# Reshaping a nanobody against a DUF6869 protein

The target is a DUF6869 domain-containing protein from Verrucomicrobiota.

Target sequence: MLLDPKIVAQFWLAYWDKSIPERERELSSWVEDLLANAIWKDAEYSLAIVEAIHEADHEQKLIEVFAAGPVEDLLANHGNAVINRIEQKARSDNAFAQVLGGVWQNTMTDEIWNRVKAVRDTSIWADPRR

Starting nanobody, numbered sequentially rather than by an antibody scheme: QVQLVESGGGLVQTGGSLRLSCAASGRTSSIKIMGWFRQAPGKEREFVSSIIWKVGITFYANSVKGRFTISRDNAKNTVYLQMNSLKAEDTAVYYCAAKTEYDIYIDREELYDYWGQGTQVTVSS

The predicted pose of the binder on its target:
């Protein structure tokens, strides 16, 4: 029994929204712990959360935190399980390809990292990672 | 250490209502999630309901959705289970449980760290 990924995404966006007072953002801090646990335990659920965050961040205001945080962590821990769907999404959604431009190799195998590099769009990033 | 004490169990007729309470004491600031489980005679203990303490988000087993409501009182470190439209199949010992770590699997009893002694609920026709 899992919390709706859209609800998790709403709390994640609220936690990182600097226009909201820190006291209100702190009510959402539990979501960082839950998301870390999700990434540790369940690749499919974590991918659903990543997709929900991406769709809710319409203007990509949190693209740096999103790319370097949950997207990179998902690929680093579960690259083999998710890479096909990550590629499919990047090919059909240029905004997601731009998110991948901010992802670093981290603990990914060279094979997974090469596949990420093949579909990413680094054009909005000042210092794309190799 | 966290201690949990259930109360409010008893005998009630089919269609009736009952409210269980679970008072937490000790290191209650460590509690992240509280839940209710139940065990009928000859059956495995099963998940009933849980609540994420900080934000009040609730979860329910399908068998109790729409009939049971979990709630909390932060000032009293207490959770409640309001049970309405009770059925014979709700007859069980009800256990309060607490988790001190966040986990996406809120209905797995082996992930709960602290348990109460249980309170008997008996639903008769």
């Amino acid at each position: 029994m899992l919390l709706d990924p859209k609800i998790v995404a709403q709390f994640w966006l609220a936690y990182w929204d600097k226009s909201i007072p820190e006291r209100e953002r702190e009510l959402s801090s539990w979501v960082e712990d839950l998301l870390a646990n999700a990434i540790w335990k369940d690749a499919e659920y974590s991918l659903a959360i990543v997709e929900a965050i991406h769709e809710a961040d319409h203007e990509q205001k949190l693209i740096e935190v999103f790319a370097a945080g949950p997207v990179e962590d998902l690929l680093a821990n579960h690259g083999n399980a998710v890479i096909n769907r990550i590629e499919q999404k990047a090919r059909s959604d240029n905004a997601f390809a731009q998110v991948l431009g901010g992802v670093w190799q981290n603990t990914m195998t060279d094979e997974i990292w090469n596949r990420v590099k093949a579909v990413r769009d680094t054009s909005i990033w000042a210092d794309p990672r190799r | 250490q966290v201690q949990l004490v259930e109360s409010g169990g008893g005998l009630v007729q089919t269609g009736g209502s009952l409210r269980l309470s679970c008072a937490a004491s000790g290191r209650t600031s460590s509690i992240k999630i509280m839940g209710w489980f139940r065990q009928a005679p000859g059956k495995e203990r099963e998940f009933v309901s849980s609540i994420i303490w900080k934000v009040g988000i609730t979860f329910y087993a399908n068998s109790v959705k729409g009939r049971f409501t979990i709630s909390r009182d932060n000032a009293k470190n207490t959770v409640y289970l309001q049970m309405n439209s009770l059925k014979a199949e709700d007859t069980a010992v009800y256990y309060c449980a607490a988790k001190t770590e966040y986990d996406i699997y809120i209905d797995r009893e082996e992930l709960y760290d602290y348990w109460g002694q249980g309170t008997q609920v008996t639903v008769s026709s």

All structures and binding effects here are computed, not measured, and may be mistaken.

## The binding loops around target Trp30 and Lys41

What does p.Lys54Tyr + p.Tyr105Asn do to the binder? In CDR2, Lys54 lies against target Leu27 and Trp30 and hydrogen-bonds to Ser29 and the Glu26 backbone. In CDR3, Tyr105 touches target Leu2 and Lys41 and hydrogen-bonds to Asp42. The mutant badly underperforms the starting design in silico and cannot be placed reliably on the target. Either replacement could be responsible.

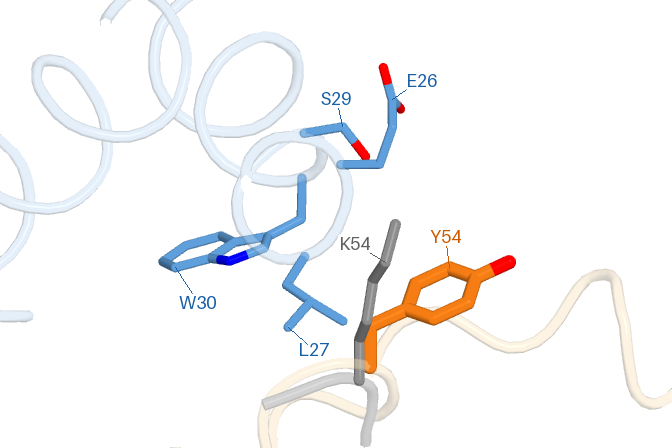
Binder p.Lys54Tyr near target Glu26, Leu27, Ser29 and Trp30, with the old side chain gray, the new one orange and target residues blue. Here and below, any dashes link polar atoms that lie close in one sampled model; the text goes by what most predictions agree on, which may be fewer bonds.

How about p.Leu111Phe, at a CDR3 leucine that only grazes target Lys41? Predicted binding is essentially unchanged, so the starting design remains the running best. Phenylalanine also just brushes the lysine, suggesting that extra hydrophobic bulk finds little to cover here.

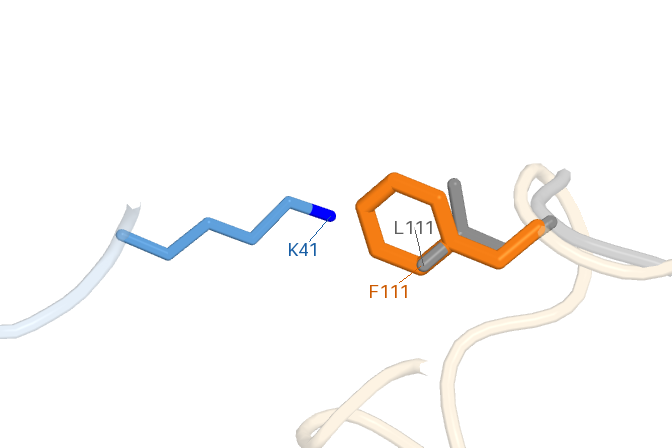
Binder p.Leu111Phe beside target Lys41.

What happens with p.Ile104Val + p.Asp107Val in CDR3? Ile104 nestles among target Leu2, Leu34, Ala38 and Tyr45, its backbone hydrogen-bonded to Asn37, while binder Asp107 touches target Met1. The modelled interface deteriorates sharply, leaving no dependable binding arrangement. Valine may underfill the space at 104, although losing the aspartate could matter too.

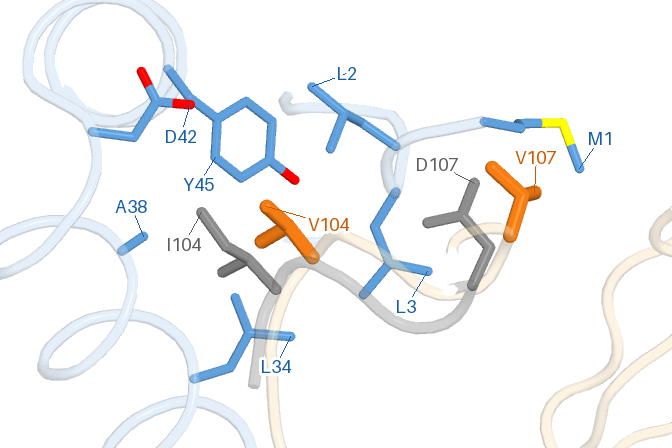
Binder p.Ile104Val + p.Asp107Val with target residues including Met1, Leu2, Leu34, Ala38 and Tyr45.

And p.Arg108Ser + p.Leu111Glu? Arg108, also in CDR3, has no lasting contact with the target, and Leu111 skims target Lys41. The modelled interaction gets stronger, and this mutant becomes the running best. Ser108 stays unengaged, but Glu111 forms a salt bridge to target Lys41. Target Asn37 also gains a hydrogen bond with the binder's Tyr102 backbone and packing from Ile104. Charge pairing is a plausible explanation, though neither replacement is tested alone.

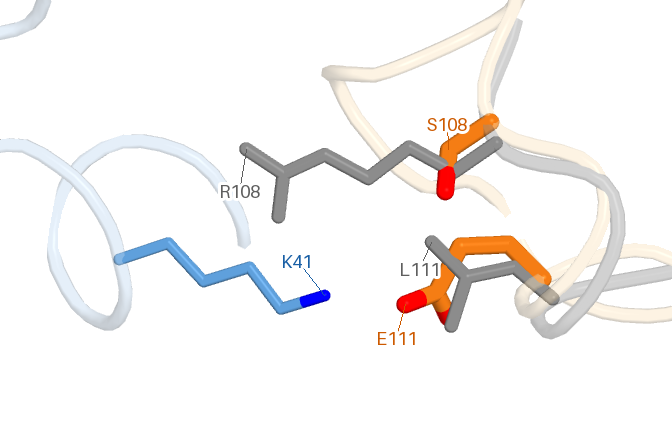
Binder p.Arg108Ser + p.Leu111Glu with target Lys41.

## The target's N-terminus and its surroundings

How does p.Lys54Tyr + p.Asp107Leu fare? Lys54 meets the target helix at Glu26, Leu27, Ser29 and Trp30, and binder Asp107 now both touches target Met1 and hydrogen-bonds to its backbone. The pair is predicted to diminish binding greatly, and no trustworthy complex emerges. Leucine's side chain cannot supply that hydrogen bond, while tyrosine at 54 may fit poorly against the helix.

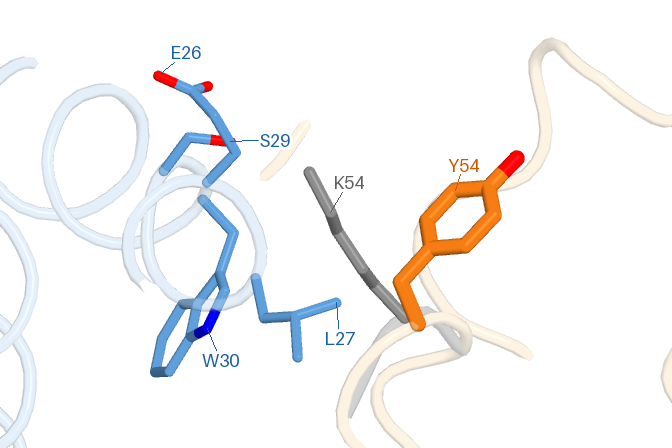
Binder p.Lys54Tyr with target Glu26, Leu27, Ser29 and Trp30.

What follows from p.Ile106Gln, at a CDR3 residue resting against target Met1? This mutant is superior by the score and is carried forward. A backbone-to-backbone hydrogen bond with Met1 takes the place of the packing. Binder Tyr105 adds packing against target Asp42, while binder Tyr102 loses its bond to target Asn37 and binder Asp103 its packing with target Lys41. Since the new bond uses the main chain, removing isoleucine's branch may simply let the backbones approach.

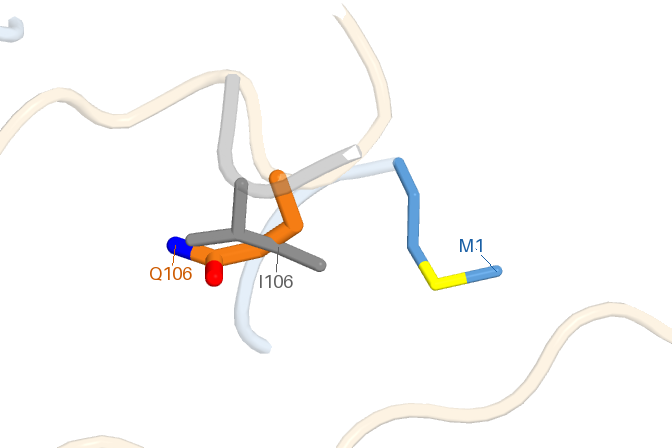
Binder p.Ile106Gln beside target Met1.

What about p.Ile104Thr + p.Tyr105Lys? Ile104 sits among target Leu2, Leu34, Asn37, Ala38 and Tyr45, and binder Tyr105 spans target Leu2, Lys41 and Asp42. The modelled interaction becomes far weaker, with the nanobody's position uncertain. Lysine could in principle pair with Asp42, but both replacements give up nonpolar surface that this patch probably needs.

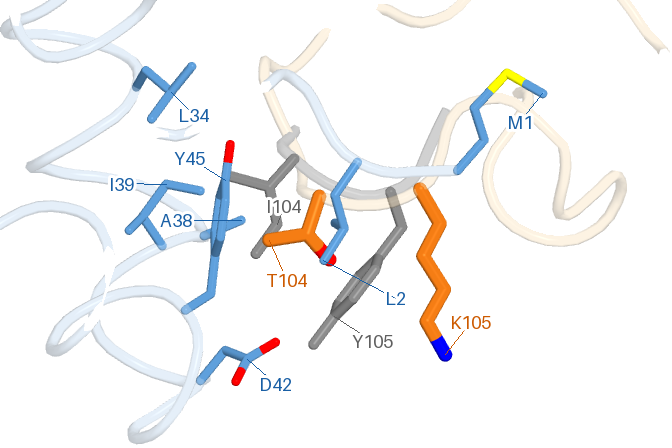
Binder p.Ile104Thr + p.Tyr105Lys with target residues including Leu2, Leu34, Ala38, Asp42 and Tyr45.

Where does p.Tyr105Leu + p.Asp107Pro lead? Besides their packing, Tyr105 hydrogen-bonds to target Asp42, and Asp107 to the target's Met1 backbone. The mutant is far inferior to the running best by the score and yields no credible placement. Neither new side chain can make those bonds, and proline may also distort the loop.

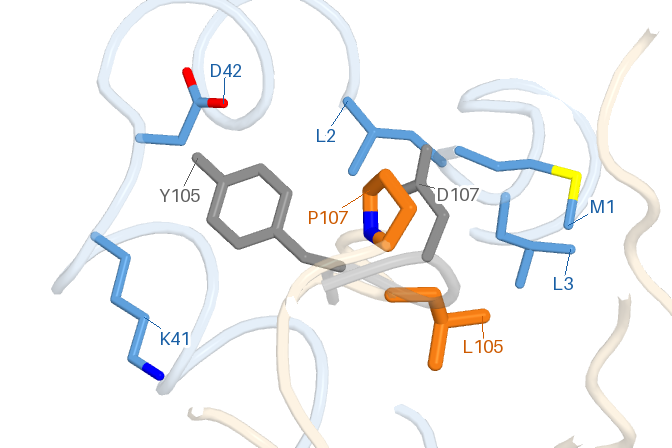
Binder p.Tyr105Leu + p.Asp107Pro with target Met1, Leu2, Leu3, Lys41 and Asp42.

## CDR3 along the helix bearing target Asn37

What comes of p.Asp103Glu + p.Gln106Met? Asp103 forms a salt bridge with target Lys41, and Gln106 holds the backbone bond to target Met1. The replacements are predicted to boost binding, and both join the running best. Those interactions survive, and Glu103 also leans on target Asn37. Glutamate's extra reach may help, as may methionine's unbranched, less polar chain, but their shares cannot be separated.

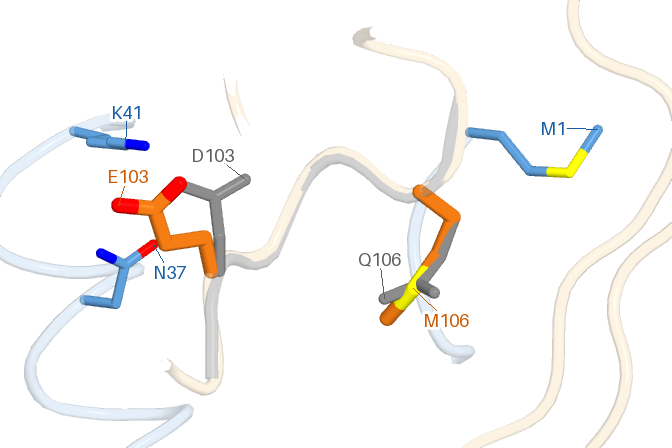
Binder p.Asp103Glu + p.Gln106Met with target Met1, Asn37 and Lys41.

What if p.Glu103Tyr then replaces that partner of target Asn37 and Lys41? The mutant performs about equally in silico, and Glu103 is kept. Tyrosine still touches Asn37, but Lys41 loses its salt bridges to binder positions 103 and 111. The hydrogen bond to Asn37 shifts from the binder's Ile104 backbone to that of Tyr102. The salt bridges thus seem dispensable here, perhaps because the ring and shifted loop compensate.

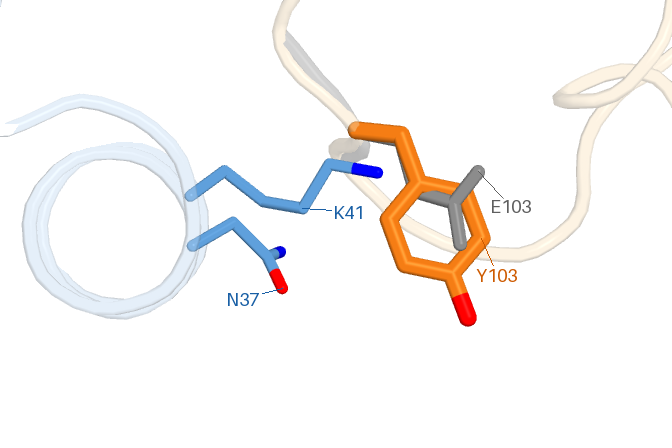
Binder p.Glu103Tyr with target Asn37 and Lys41.

How does the binder take p.Ile104His + p.Glu111Asn? Ile104 now contacts target Leu2, Leu34, Asn37, Ala38, Lys41 and Tyr45, and binder Glu111 pairs with that lysine. The modelled interface deteriorates severely. His104 keeps these neighbours, hydrogen-bonds to Asn37 and reaches target Asp42, and binder Glu103 gains a hydrogen bond to Asn37. However, binder Asn111 disengages, and Tyr105 loses its packing against Lys41 and Asp42. A polar ring may suit this greasy site poorly, and the lost charge pair may add to the cost.

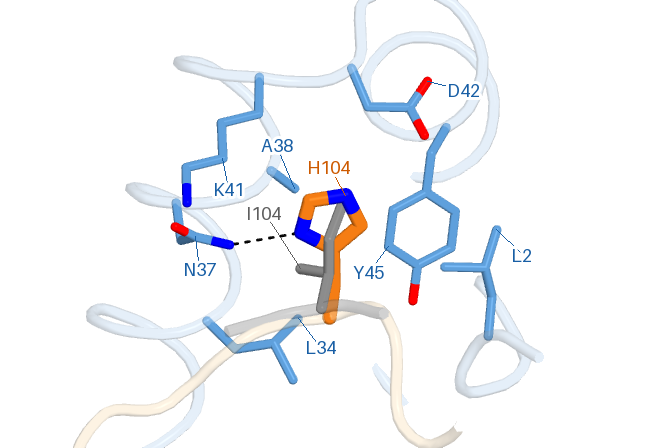
Binder p.Ile104His among target Leu2, Leu34, Asn37, Ala38, Lys41, Asp42 and Tyr45.

What is the effect of p.Phe59Leu + p.Ile104Met? Phe59 in CDR2 covers target Met1 and Leu3, while Ile104 fills the site around target Leu34 and Ala38. In silico, the mutant underperforms by a wide margin. Leu59 adds target Leu2, and binder Met106 adds target Leu3, but Met104 trades packing against target Leu34 and Asn37 for Asp42. Binder Lys54, Tyr102 and Tyr105 lose contact with target Trp30, Leu34 and Lys41, respectively. Shape appears to matter even when both residues stay hydrophobic.

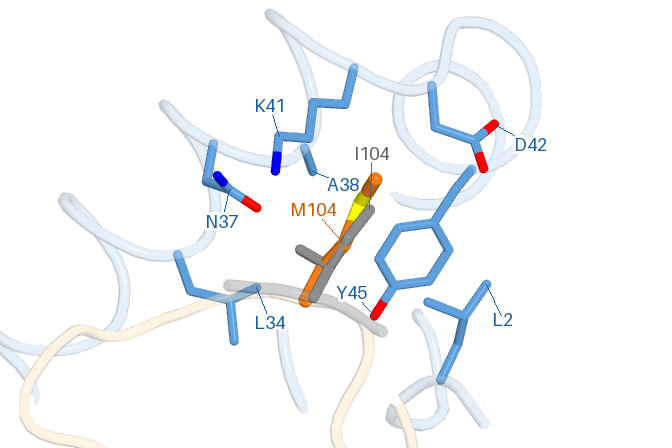
Binder p.Ile104Met among target Leu2, Leu34, Asn37, Ala38, Lys41, Asp42 and Tyr45.

## The CDR2 face

How does p.Lys54Arg + p.Phe59Leu compare? In the running best, Lys54 lies along target Leu27 and Trp30, and Phe59 against target Met1 and Leu3. The modelled interaction gets much weaker. Arg54 exchanges its packing for a hydrogen bond to target Ser29, and Leu59 retains only Leu3. Binder Met106 picks up Leu3, while Glu103 slips off target Asn37. The reduced nonpolar contact probably outweighs the gains.

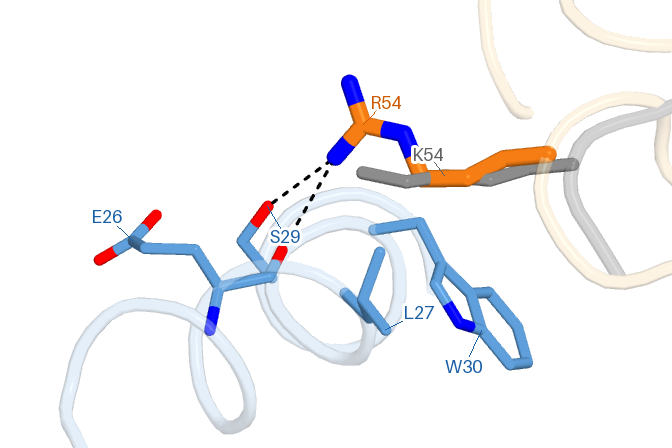
Binder p.Lys54Arg with target Glu26, Leu27, Ser29 and Trp30.

What does p.Ile57Ala + p.Asp107Asn bring? Ile57 in CDR2 touches target Leu3 and Phe11, and Asp107 engages target Met1. Predicted binding is greatly diminished, and the complex is too uncertain to interpret. Alanine may leave a hydrophobic gap, and neutral asparagine may be a poorer partner for the target's amino terminus.

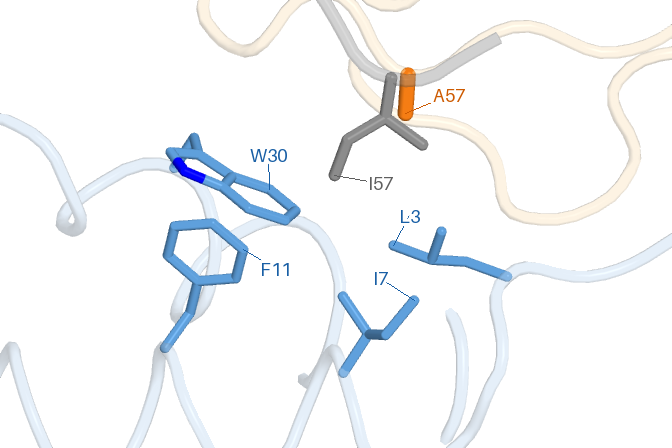
Binder p.Ile57Ala with target Leu3, Ile7, Phe11 and Trp30.

## CDR3 between target Trp30 and Met1

What results from p.Tyr102Arg + p.Asp107Ile? Tyr102 rests on target Trp30, Asp33 and Leu34, and Asp107 hydrogen-bonds to the target's Met1 backbone. By the score, the mutant is much inferior, with no convincing docked arrangement. Any attraction between arginine and Asp33 may be too little to repay the loss of the ring and of the aspartate's bond.

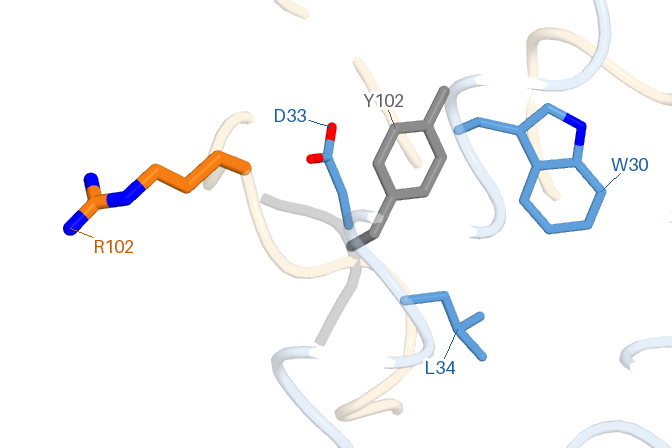
Binder p.Tyr102Arg, laid onto the earlier design's pose, with target Trp30, Asp33 and Leu34.

And p.Met106Tyr alone, at the residue whose backbone bonds to target Met1? The modelled interface deteriorates steeply, although that bond persists. Target Asn37 loses packing from binder Glu103 and Ile104, and its hydrogen bond moves from the Ile104 backbone to that of Tyr102. Ile104 also gains contact with target Asp42. The bulky ring seems to disturb how the rest of the loop sits.

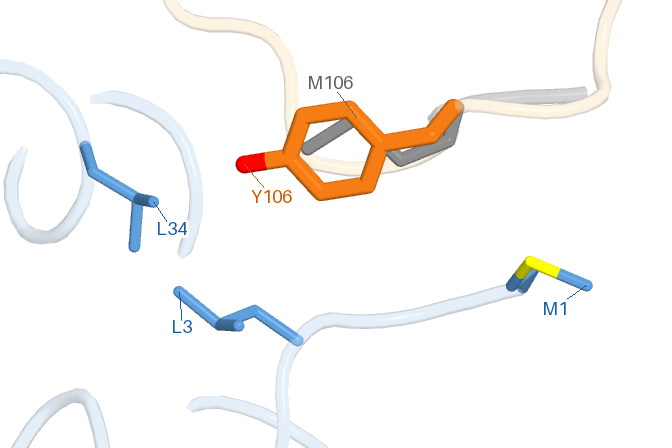
Binder p.Met106Tyr with target Met1, Leu3 and Leu34.

How does p.Tyr102Met + p.Ile104Leu turn out? Tyr102 covers target Trp30, Asp33 and Leu34, and Ile104 links target Leu2 with the helix around Asn37. The mutant heavily underperforms in silico. Met102 keeps tyrosine's partners and gains a backbone bond to Asn37, but Leu104 loses its own, along with contact to target Leu2 and Lys41. Binder Glu103 and Tyr105 shed packing too. Leucine's different branching may unseat the loop, though the missing aromatic ring could contribute.

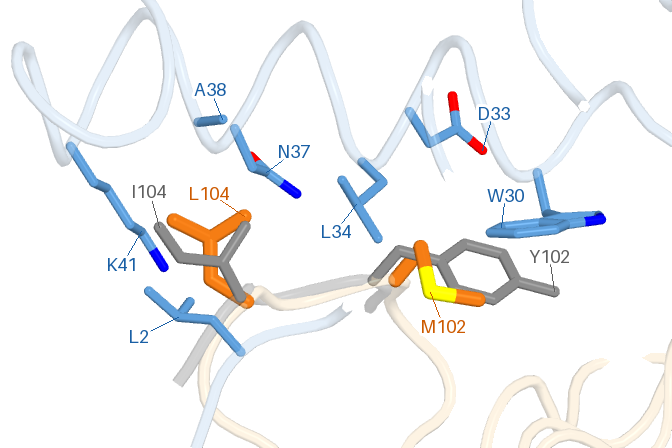
Binder p.Tyr102Met + p.Ile104Leu with target Leu2, Trp30, Asp33, Leu34, Asn37, Ala38 and Lys41.

## The interface as a whole

The overall best design carries p.Asp103Glu + p.Ile106Met + p.Arg108Ser + p.Leu111Glu. It far outperforms the starting nanobody in silico, and its interface is predicted with confidence.

Final sequence: QVQLVESGGGLVQTGGSLRLSCAASGRTSSIKIMGWFRQAPGKEREFVSSIIWKVGITFYANSVKGRFTISRDNAKNTVYLQMNSLKAEDTAVYYCAAKTEYEIYMDSEEEYDYWGQGTQVTVSS

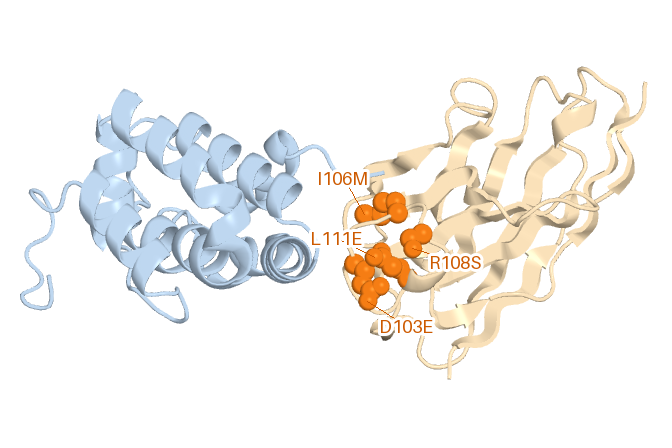
The final complex, with the target pale blue, the binder pale orange and side chains that differ from the start as orange spheres.

The predictions favor a closely fitted, largely hydrophobic binder surface. Ile104 sits at its centre, among target Leu2, Leu34, Ala38 and Tyr45. Binder Tyr102 and Tyr105 flank it, reaching target Trp30 and Asp42, respectively. Binder Phe47, Ile52, Lys54, Val55, Ile57 and Phe59 together cover target Met1, Leu3, Phe11, Leu27 and Trp30.

Beside target Met1, the models prefer aspartate at binder position 107 and a flexible, unbranched residue such as glutamine or methionine at 106. Near target Lys41, they favor the design with glutamates at 103 and 111, accompanied by Ser108, although tyrosine does about as well at 103.

The clearest thing to avoid is tyrosine at 106, which is costly in the predictions on its own. Every mutant altering binder position 54, 57, 59, 102, 104, 105 or 107 also fares far worse, even with conservative replacements. Those changes all come in pairs, so individual blame is uncertain, but the predictions favor preserving these side chains, especially the repeatedly probed Ile104 and Asp107, and adjusting the residues around them.